# Side-chain preferences at a minibinder interface with LexA

An arginine projects from a helix of the *Roseiflexus* sp. LexA repressor, offering both a positive charge and a long aliphatic stem to a 70-residue minibinder. Nothing here is assayed: all structures and binding outcomes are computed predictions.

Target sequence: MRSSDQLSARQRDILGFIEEFTQEHGYPPSIREIQDGLRISSTSVVAYNLRALESKGLIDRDGRVSRGIKIKNMTPMPLSRAQGGRVPLLGVITAGQPLPNPEDTSTTAVEMIEVPVDLAPPEKLQNVYALKVRGHSMIDALIDDGDIVLMRYQETADNGQMVAVRIEDDNAVTLKRFYREGDKVRLQPANVTMEPIYVDAARVHIQGRVVGVLRSMW

Starting binder: SFQALLREHLAEFNPKQQSDFLEVLMDLMQDAHDQGMSEEQFMAEFNALHEKMREFFEEEDRRERERRHH

The two are predicted to dock like this:
Amino acid sequence: MRSSDQLSARQRDILGFIEEFTQEHGYPPSIREIQDGLRISSTSVVAYNLRALESKGLIDRDGRVSRGIKIKNMTPMPLSRAQGGRVPLLGVITAGQPLPNPEDTSTTAVEMIEVPVDLAPPEKLQNVYALKVRGHSMIDALIDDGDIVLMRYQETADNGQMVAVRIEDDNAVTLKRFYREGDKVRLQPANVTMEPIYVDAARVHIQGRVVGVLRSMW
Amino acid sequence: SFQALLREHLAEFNPKQQSDFLEVLMDLMQDAHDQGMSEEQFMAEFNALHEKMREFFEEEDRRERERRHH
């Protein structure tokens, strides 16, 4: 049971980082230093959590001065050493739905999927979530019914990465390897015998990167 | 249902905001799992998170517009 005054694990990590940084340097960290030190994907996520900490009375912020963060009533809070290798299962992926499927209420929002440390260390699971595949909509990526797909939420991709992508004016999401070729993108199926799709880069919307697949052979 | 609300909530946000919202939502889901939060409690926290982030994004958007009208 969580009260409105309890800290999230990330909020505890942010407080611990501020405390440790301030003790080491004699001044508090900037938002960018918090982002970098905790490998948070955007400064907006840092700022949101700092606002939440401020509303809970755990920090004061003076936006008029550089490094204006002050921890109130400092009690040592250990950095969270969350068990490595767990990601939330956000739901089921079906045709046209890159995010949790609203039609599948059997998947709870709190279920966690363990990822073995040898497969992916905890630091590589930042911003990673799991989706269970239902149906055969991802078969051209060699991902089939019952597979669990590990996704990193991101809107850009490097060449060769497997991405969840939506093409403008098409409601369907597809998993393809992404290649930028000038003003066009080549979307390559995992099965190399299948023809690629060439689309104007402006019409391609990356919704996430596939970083792993877990398959039960039952 | 959670999935229907999630789709509705995400539709209110642009792609960057969707990414930020989902990262914070993953934090909530991790906490919910670790604390053994009931489904009812989780849904209350999920709806509260949406409201707080909408307000946060509106503040960010306002500040961005003010910088562009100098």
């Amino acid at each position: 049971m969580r009260s409105s005054d309890q800290l999230s694990a990330r909020q505890r990590d942010i407080l611990g980082f501020i405390e440790e940084f301030t003790q080491e340097h004699g001044y508090p960290p900037s938002i960018r230093e918090i982002q970098d030190g905790l490998r948070i994907s955007s400064t907006s996520v840092v700022a949101y959590n700092l606002r939440a900490l401020e509303s809970k009375g755990l920090i004061d912020r003076d936006g008029r001065v550089s490094r204006g963060i002050k921890i109130k009533n400092m009690t040592p809070m250990p950095l969270s050493r969350a068990q490595g290798g767990r990601v939330p299962l956000l739901g089921v992926i079906t045709a046209g739905q890159p995010l949790p499927n609203p039609e599948d209420t059997s998947t709870t929002a709190v279920e966690m999927i363990e990822v073995p440390v040898d497969l992916a260390p905890p630091e590589k699971l930042q911003n990673v979530y799991a989706l269970k595949v239902r149906g055969h909509s991802m078969i051209d990526a060699l991902i089939d019914d019952g597979d669990i797909v590990l996704m990193r939420y991101q809107e850009t991709a490097d060449n060769g990465q497997m991405v969840a992508v939506r093409i403008e004016d098409d409601n369907a999401v597809t998993l393809k390897r992404f290649y930028r070729e000038g003003d066009k993108v080549r979307l390559q199926p995992a099965n190399v015998t299948m023809e690629p799709i060439y689309v104007d880069a402006a019409r391609v919307h990356i919704q996430g990167r596939v970083v792993g697949v877990l398959r039960s052979m039952w | 249902s959670f999935q229907a609300l999630l789709r509705e909530h995400l539709a209110e946000f642009n792609p960057k905001q969707q990414s930020d919202f989902l990262e914070v939502l993953m934090d909530l889901m991790q906490d919910a799992h670790d604390q053994g939060m009931s489904e009812e409690q989780f849904m209350a926290e999920f709806n509260a998170l949406h409201e707080k982030m909408r307000e946060f994004f509106e503040e960010e958007d306002r500040r961005e517009r003010e910088r562009r009208h100098h």

Initially, the binder's second helix lies against this arginine, Arg10, and target Val45, while its third helix covers target Tyr48. Each round makes substitutions in the parent sequence, the best binder so far.

## The second helix

Round 1 makes Q30V, replacing a glutamine with no stable target contact. In this binder, the substitution boosts predicted binding and is retained. Val30 rests against target Gln83, and the first helix gains contacts with target Leu90, Pro100 and Pro102, suggesting a benefit partly from altered seating.

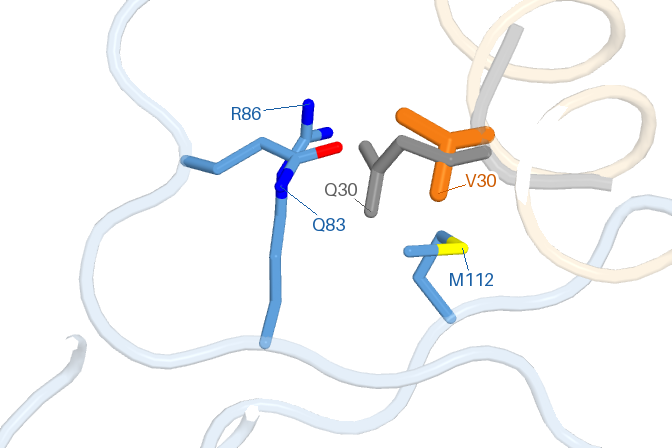
Q30V near target Gln83, Arg86 and Met112, with the old side chain gray, the new one orange and target residues blue. Dashes in these pictures mark polar contacts in a single prediction; the text counts only contacts that most of the models share.

Consider Q18R in round 2, at a glutamine that hydrogen-bonds to and lies against target Tyr153. It tends to leave modelled binding alone, and the parent sequence stands. Arginine keeps the packing without the hydrogen bond, which may therefore matter little.

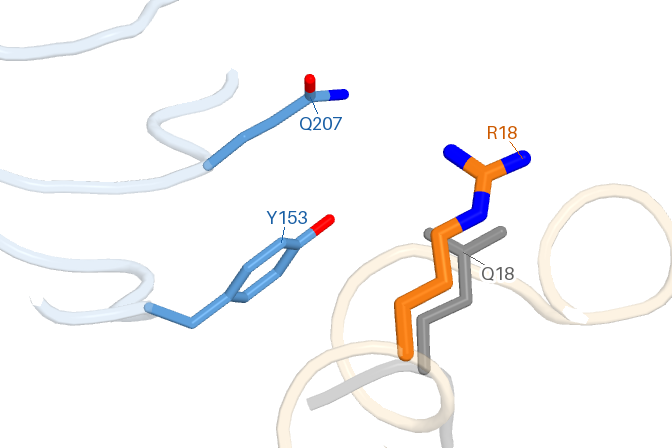
Q18R beside target Tyr153 and Gln207.

Round 3 tests E23L, where glutamate forms a salt bridge with target Arg10, hydrogen-bonds to Ser41 and Asn127, and touches Val45. Incorporating it is expected to reduce affinity, so it is discarded. Leucine touches target Val45, Asn127 and Tyr153, apparently too little here to repay the lost polar bonds.

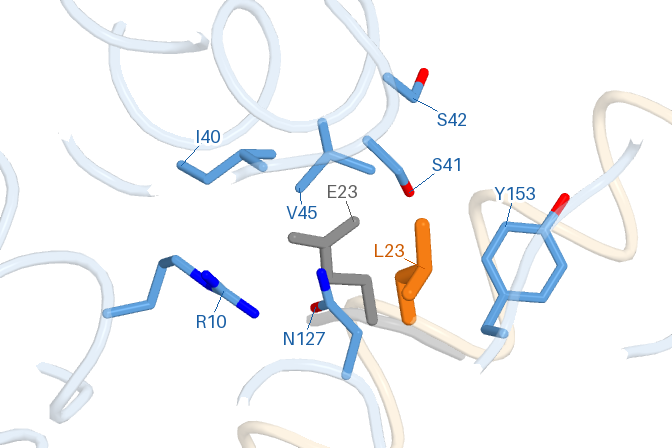
E23L among target Arg10, Ser41, Val45, Asn127 and Tyr153.

In round 4, D27E lengthens another acid paired with target Arg10. In this binder, it reduces predicted binding and is dropped. The salt bridge survives, but binder Glu23 loses its hydrogen bond to target Asn127, so the extra methylene may disturb neighbouring geometry.

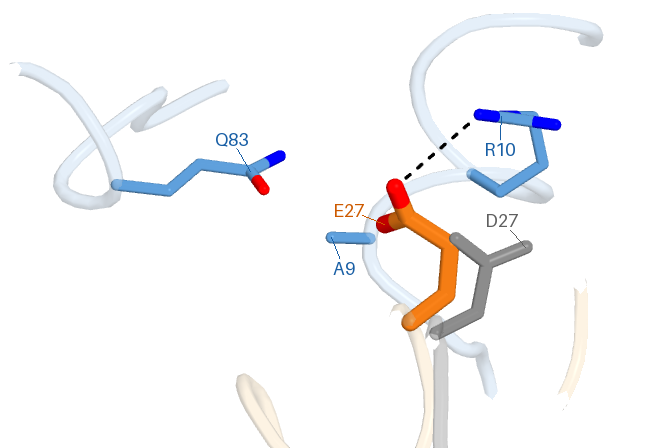
D27E near target Ala9, Arg10 and Gln83.

## The connecting loop and third helix

For round 5, consider M37I, at a loop residue that grazes target Val110. Computed binding stays about level, and methionine remains. Isoleucine finds no lasting contact, consistent with a peripheral position.

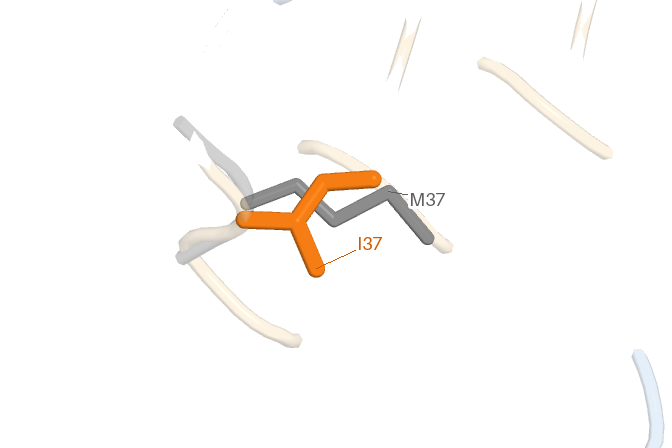
M37I, with no target residue near enough to draw.

Round 6 introduces E60L, at a third-helix glutamate hydrogen-bonded to target Ser44. Incorporating it is not expected to alter affinity appreciably, and it is set aside. Leucine only brushes that serine, and the salt bridge from binder Glu23 to target Arg10 disappears; new packing of binder Phe56 against target Arg51 may compensate.

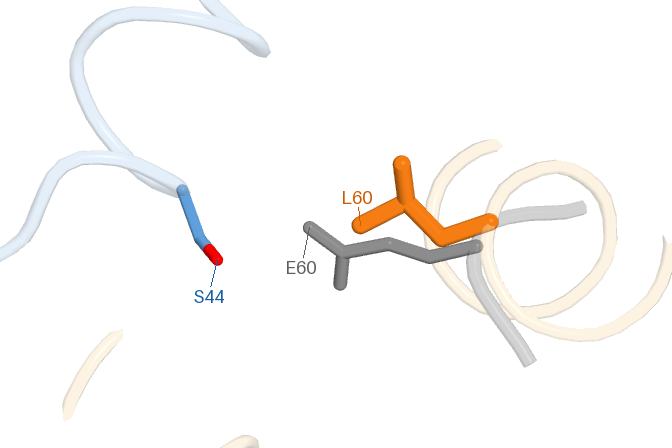
E60L beside target Ser44.

## Around target Asn127 and Tyr153

Round 7 combines S19P/E23L/M26Q in the second helix. Binder Ser19 hydrogen-bonds to the backbone of target Tyr153, binder Glu23 holds target Arg10, Ser41 and Asn127, and binder Met26 contacts target Pro88, Asn127 and Tyr129. Together they boost predicted binding and are carried forward.

Binder Pro19 and Leu23 now make backbone hydrogen bonds to target Asn127, and the leucine fits against target Arg10, Val45 and Gln126. Binder Gln26 bonds to the backbone of target Leu125, Asn127 and Val128. This network may offset the loss of glutamate, unfavourable on its own, but no single substitution can be credited.

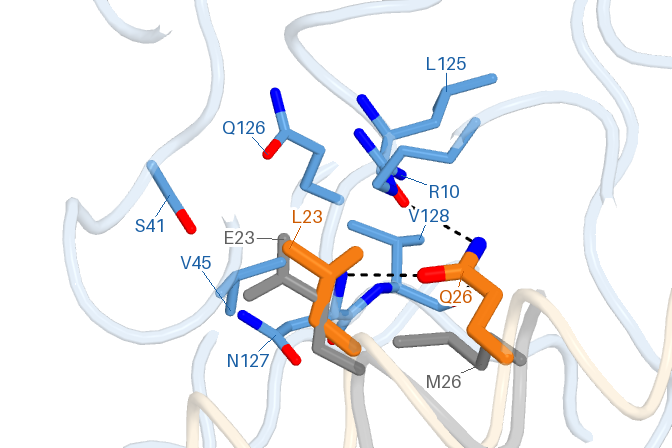
E23L and M26Q near target Arg10, Val45 and Leu125 through Val128.

Consider Q18R again in round 8, with the glutamine now simply resting on target Tyr153. It tends to improve modelled binding and joins the parent sequence. Arginine preserves that contact and adds a salt bridge to target Glu155. That bridge is absent in round 2, so the intervening substitutions probably bring the charges within reach.

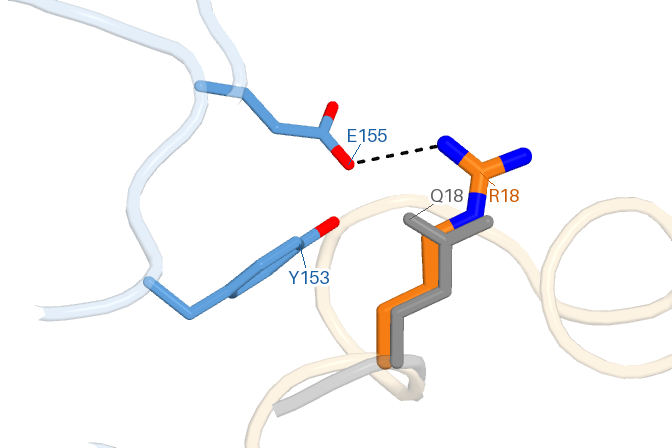
Q18R with target Tyr153 and Glu155.

## Facing the target's helices

Round 9 makes S38D/M53W/E59G. In the binder's loop, Ser38 skims target Ala109; in its third helix, Met53 and Glu59 meet target Tyr48 and Arg51, respectively. Incorporating the set is expected to reduce affinity sharply, and it is rejected. No reliable binding arrangement emerges. Tryptophan's bulk or glycine's poor helix propensity could be responsible, but the effects are inseparable.

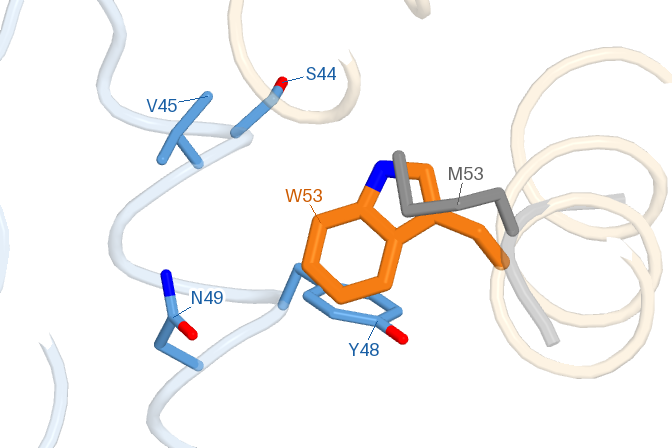
M53W overlaid on the earlier pose, near target Ser44, Val45, Tyr48 and Asn49.

Round 10 applies L23K to the leucine lying against target Arg10, Val45 and Gln126. In this binder, it greatly reduces predicted binding and is discarded. The complex cannot be placed with confidence. Repulsion from target Arg10 is plausible: glutamate can pair with it and leucine can lie alongside it, whereas lysine brings a like charge.

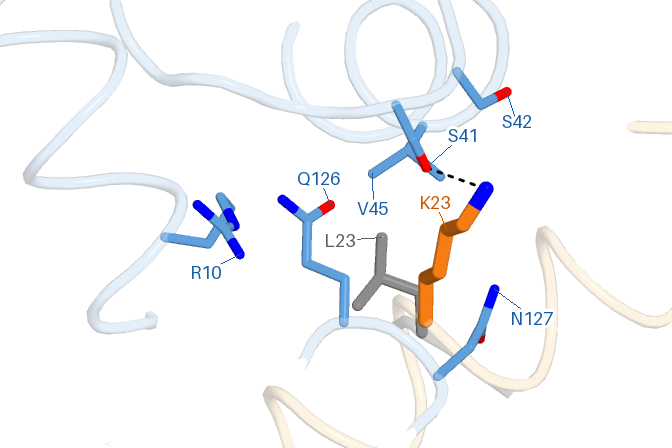
L23K among target Arg10, Val45, Gln126 and Asn127.

In round 11, consider E55D, at a third-helix acid in marginal contact with target Arg51. It tends to leave computed binding alone and is not adopted. Aspartate's contact is equally marginal, suggesting that neither acid contributes much.

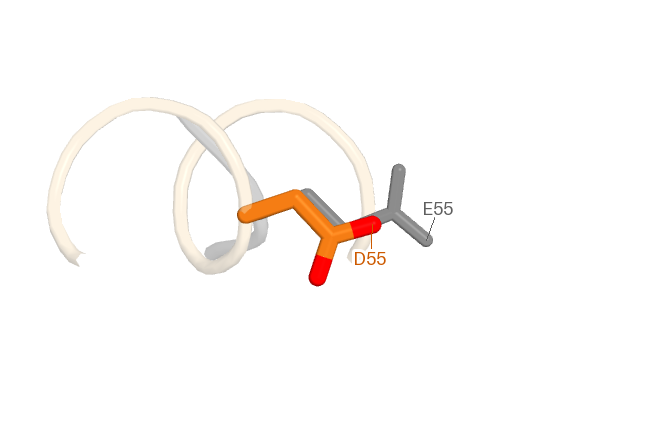
E55D, with no target residue within drawing distance.

Round 12 combines D20Y/F42R/M53E. The aspartate hydrogen-bonds to target Ser42 and touches Val45, the third-helix phenylalanine covers target Ala109 and Val110, and the methionine meets target Tyr48. Incorporating all three is predicted to reduce affinity severely, and none is kept. The binding geometry becomes uncertain. Charging two nonpolar contacts may be costly, as may exchanging a small acid for an aromatic ring.

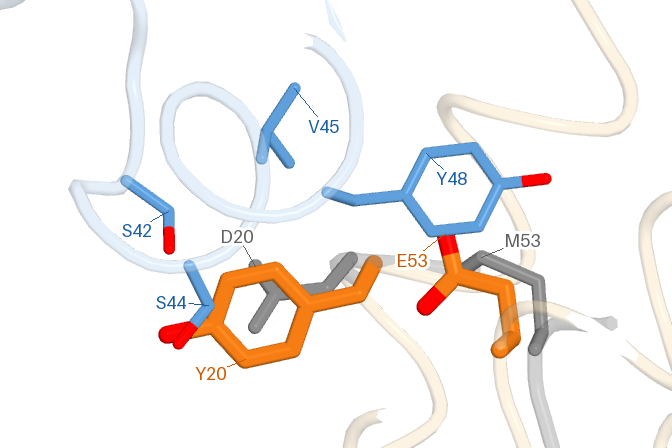
D20Y and M53E overlaid on the earlier pose, near target Ser42, Ser44, Val45 and Tyr48.

In round 13, L22V/L23T/L49P replaces leucines touching, respectively, target Tyr153, the patch around target Arg10, and target Tyr48. In this binder, predicted binding falls steeply, and the leucines stay. No dependable complex results. Proline can break a helix and β-branched residues suit helices poorly, so any of the three may contribute.

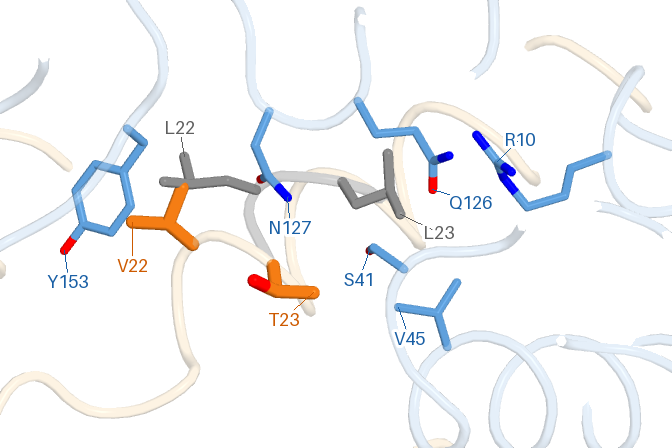
L22V and L23T overlaid on the earlier pose, near target Arg10, Val45, Asn127 and Tyr153.

## Facing the target's loops and strands

Consider Q3E in round 14, where a first-helix glutamine hydrogen-bonds to the backbone of target Leu90 and touches Pro100. It tends to worsen modelled binding drastically and is dropped. New contacts cannot be assigned. Glutamate has nearly the same shape but is charged and lacks the amide donor, which the backbone interaction may require.

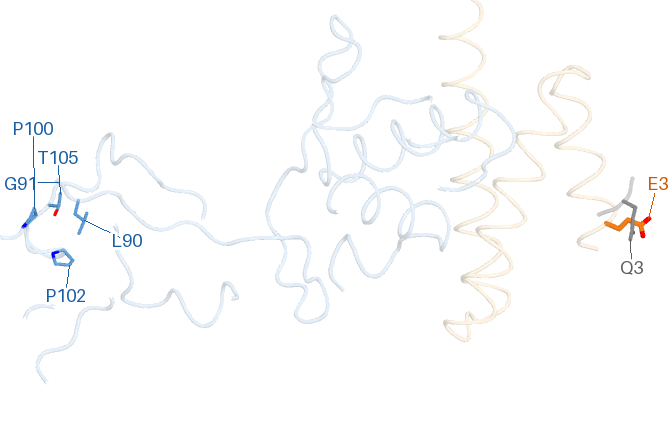
Q3E near target Leu90, Gly91, Pro100 and Pro102.

Round 15 makes E39L/E45D/R63K along the third helix. Binder Glu39 grazes target Thr107 and Ala109, binder Glu45 has no persistent partner, and binder Arg63 sits near the like charge of target Arg51. Incorporating them is expected to reduce affinity greatly, so the parent sequence stands. No convincing placement emerges, and these sparse contacts do not explain the loss.

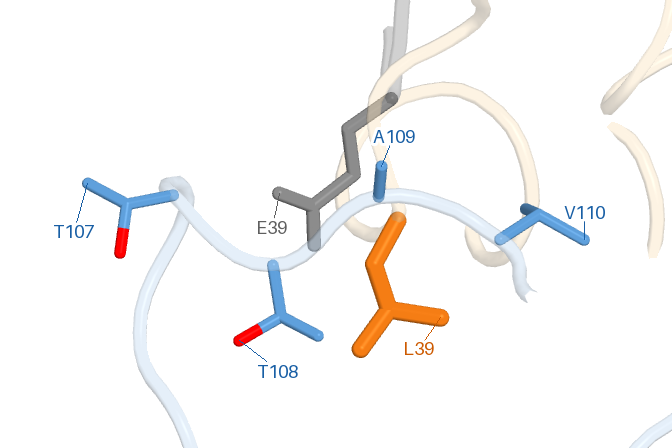
E39L beside target Thr107 through Val110.

Round 16 introduces Q3W/D20L/V24Y. The glutamine and aspartate hydrogen-bond to target Leu90 and Ser42, respectively, while the second-helix valine sits against target Val45 and Tyr48. In this binder, the combination markedly reduces predicted binding and is rejected. With the arrangement unresolved, lost hydrogen bonds and aromatic crowding are both possible causes.

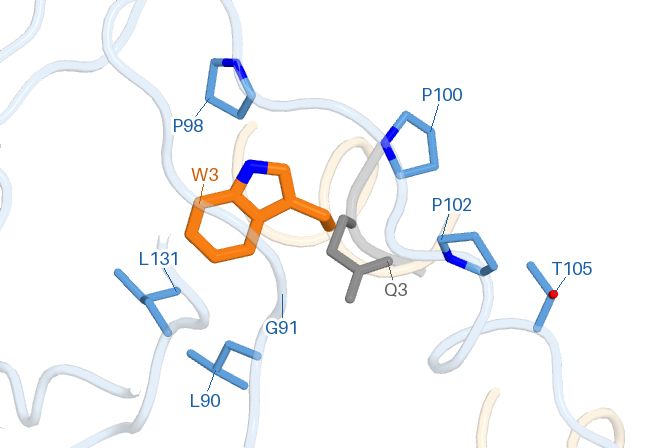
Q3W among target Leu90, Pro98, Pro100, Pro102 and Leu131.

For round 17, consider L22V alone, at the second-helix leucine against target Tyr153. It tends to worsen computed binding severely and is not retained. No trustworthy complex is obtained; valine may be too short to reach the ring, or may unsettle the helix. This substitution could by itself account for round 13.

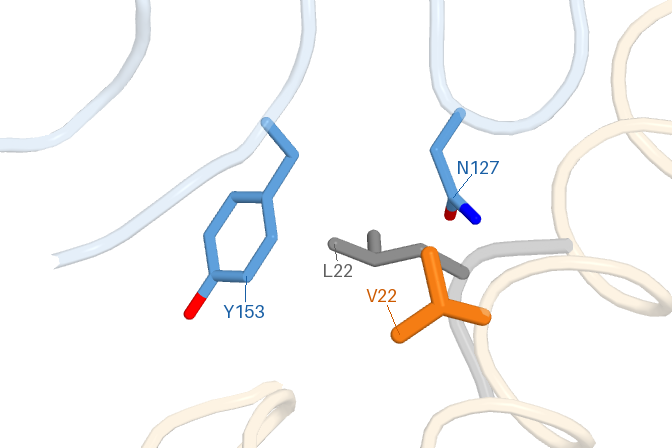
L22V overlaid on the earlier pose, beside target Asn127 and Tyr153.

## The interface as a whole

The best design, from round 8, carries Q18R/S19P/E23L/M26Q/Q30V. It is predicted to bind far better than the starting binder, with a confidently modelled interface.

Final binder: SFQALLREHLAEFNPKQRPDFLLVLQDLMVDAHDQGMSEEQFMAEFNALHEKMREFFEEEDRRERERRHH

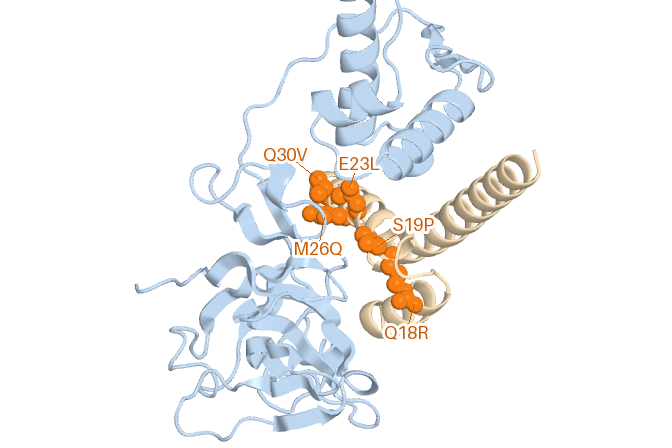
The final complex, with the target pale blue, the binder pale orange and side chains that differ from the start as orange spheres.

The predictions favour an interface carried by the binder's second helix. Its Arg18, Asp27 and Asp34 complement target Glu155, Arg10 and Arg86, respectively. Nonpolar Leu22, Val24 and Val30 supply the binder's packing, while its Pro19, Leu23 and Gln26 are favoured as a set around target Asn127. On the flanks, the preferred design keeps an amide at binder position 3 for the backbone of target Leu90, and hydrophobic binder Phe42, Leu49, Met53 and Phe56 over target Val110 and Tyr48, although those four are never tested singly.

The predictions disfavour lysine at binder position 23, or leucine there without its accompanying substitutions. They also warn against seemingly conservative changes at fitted contacts, namely Q3E, L22V and D27E, whereas the substitutions tried at binder positions 37, 55 and 60 make little computed difference.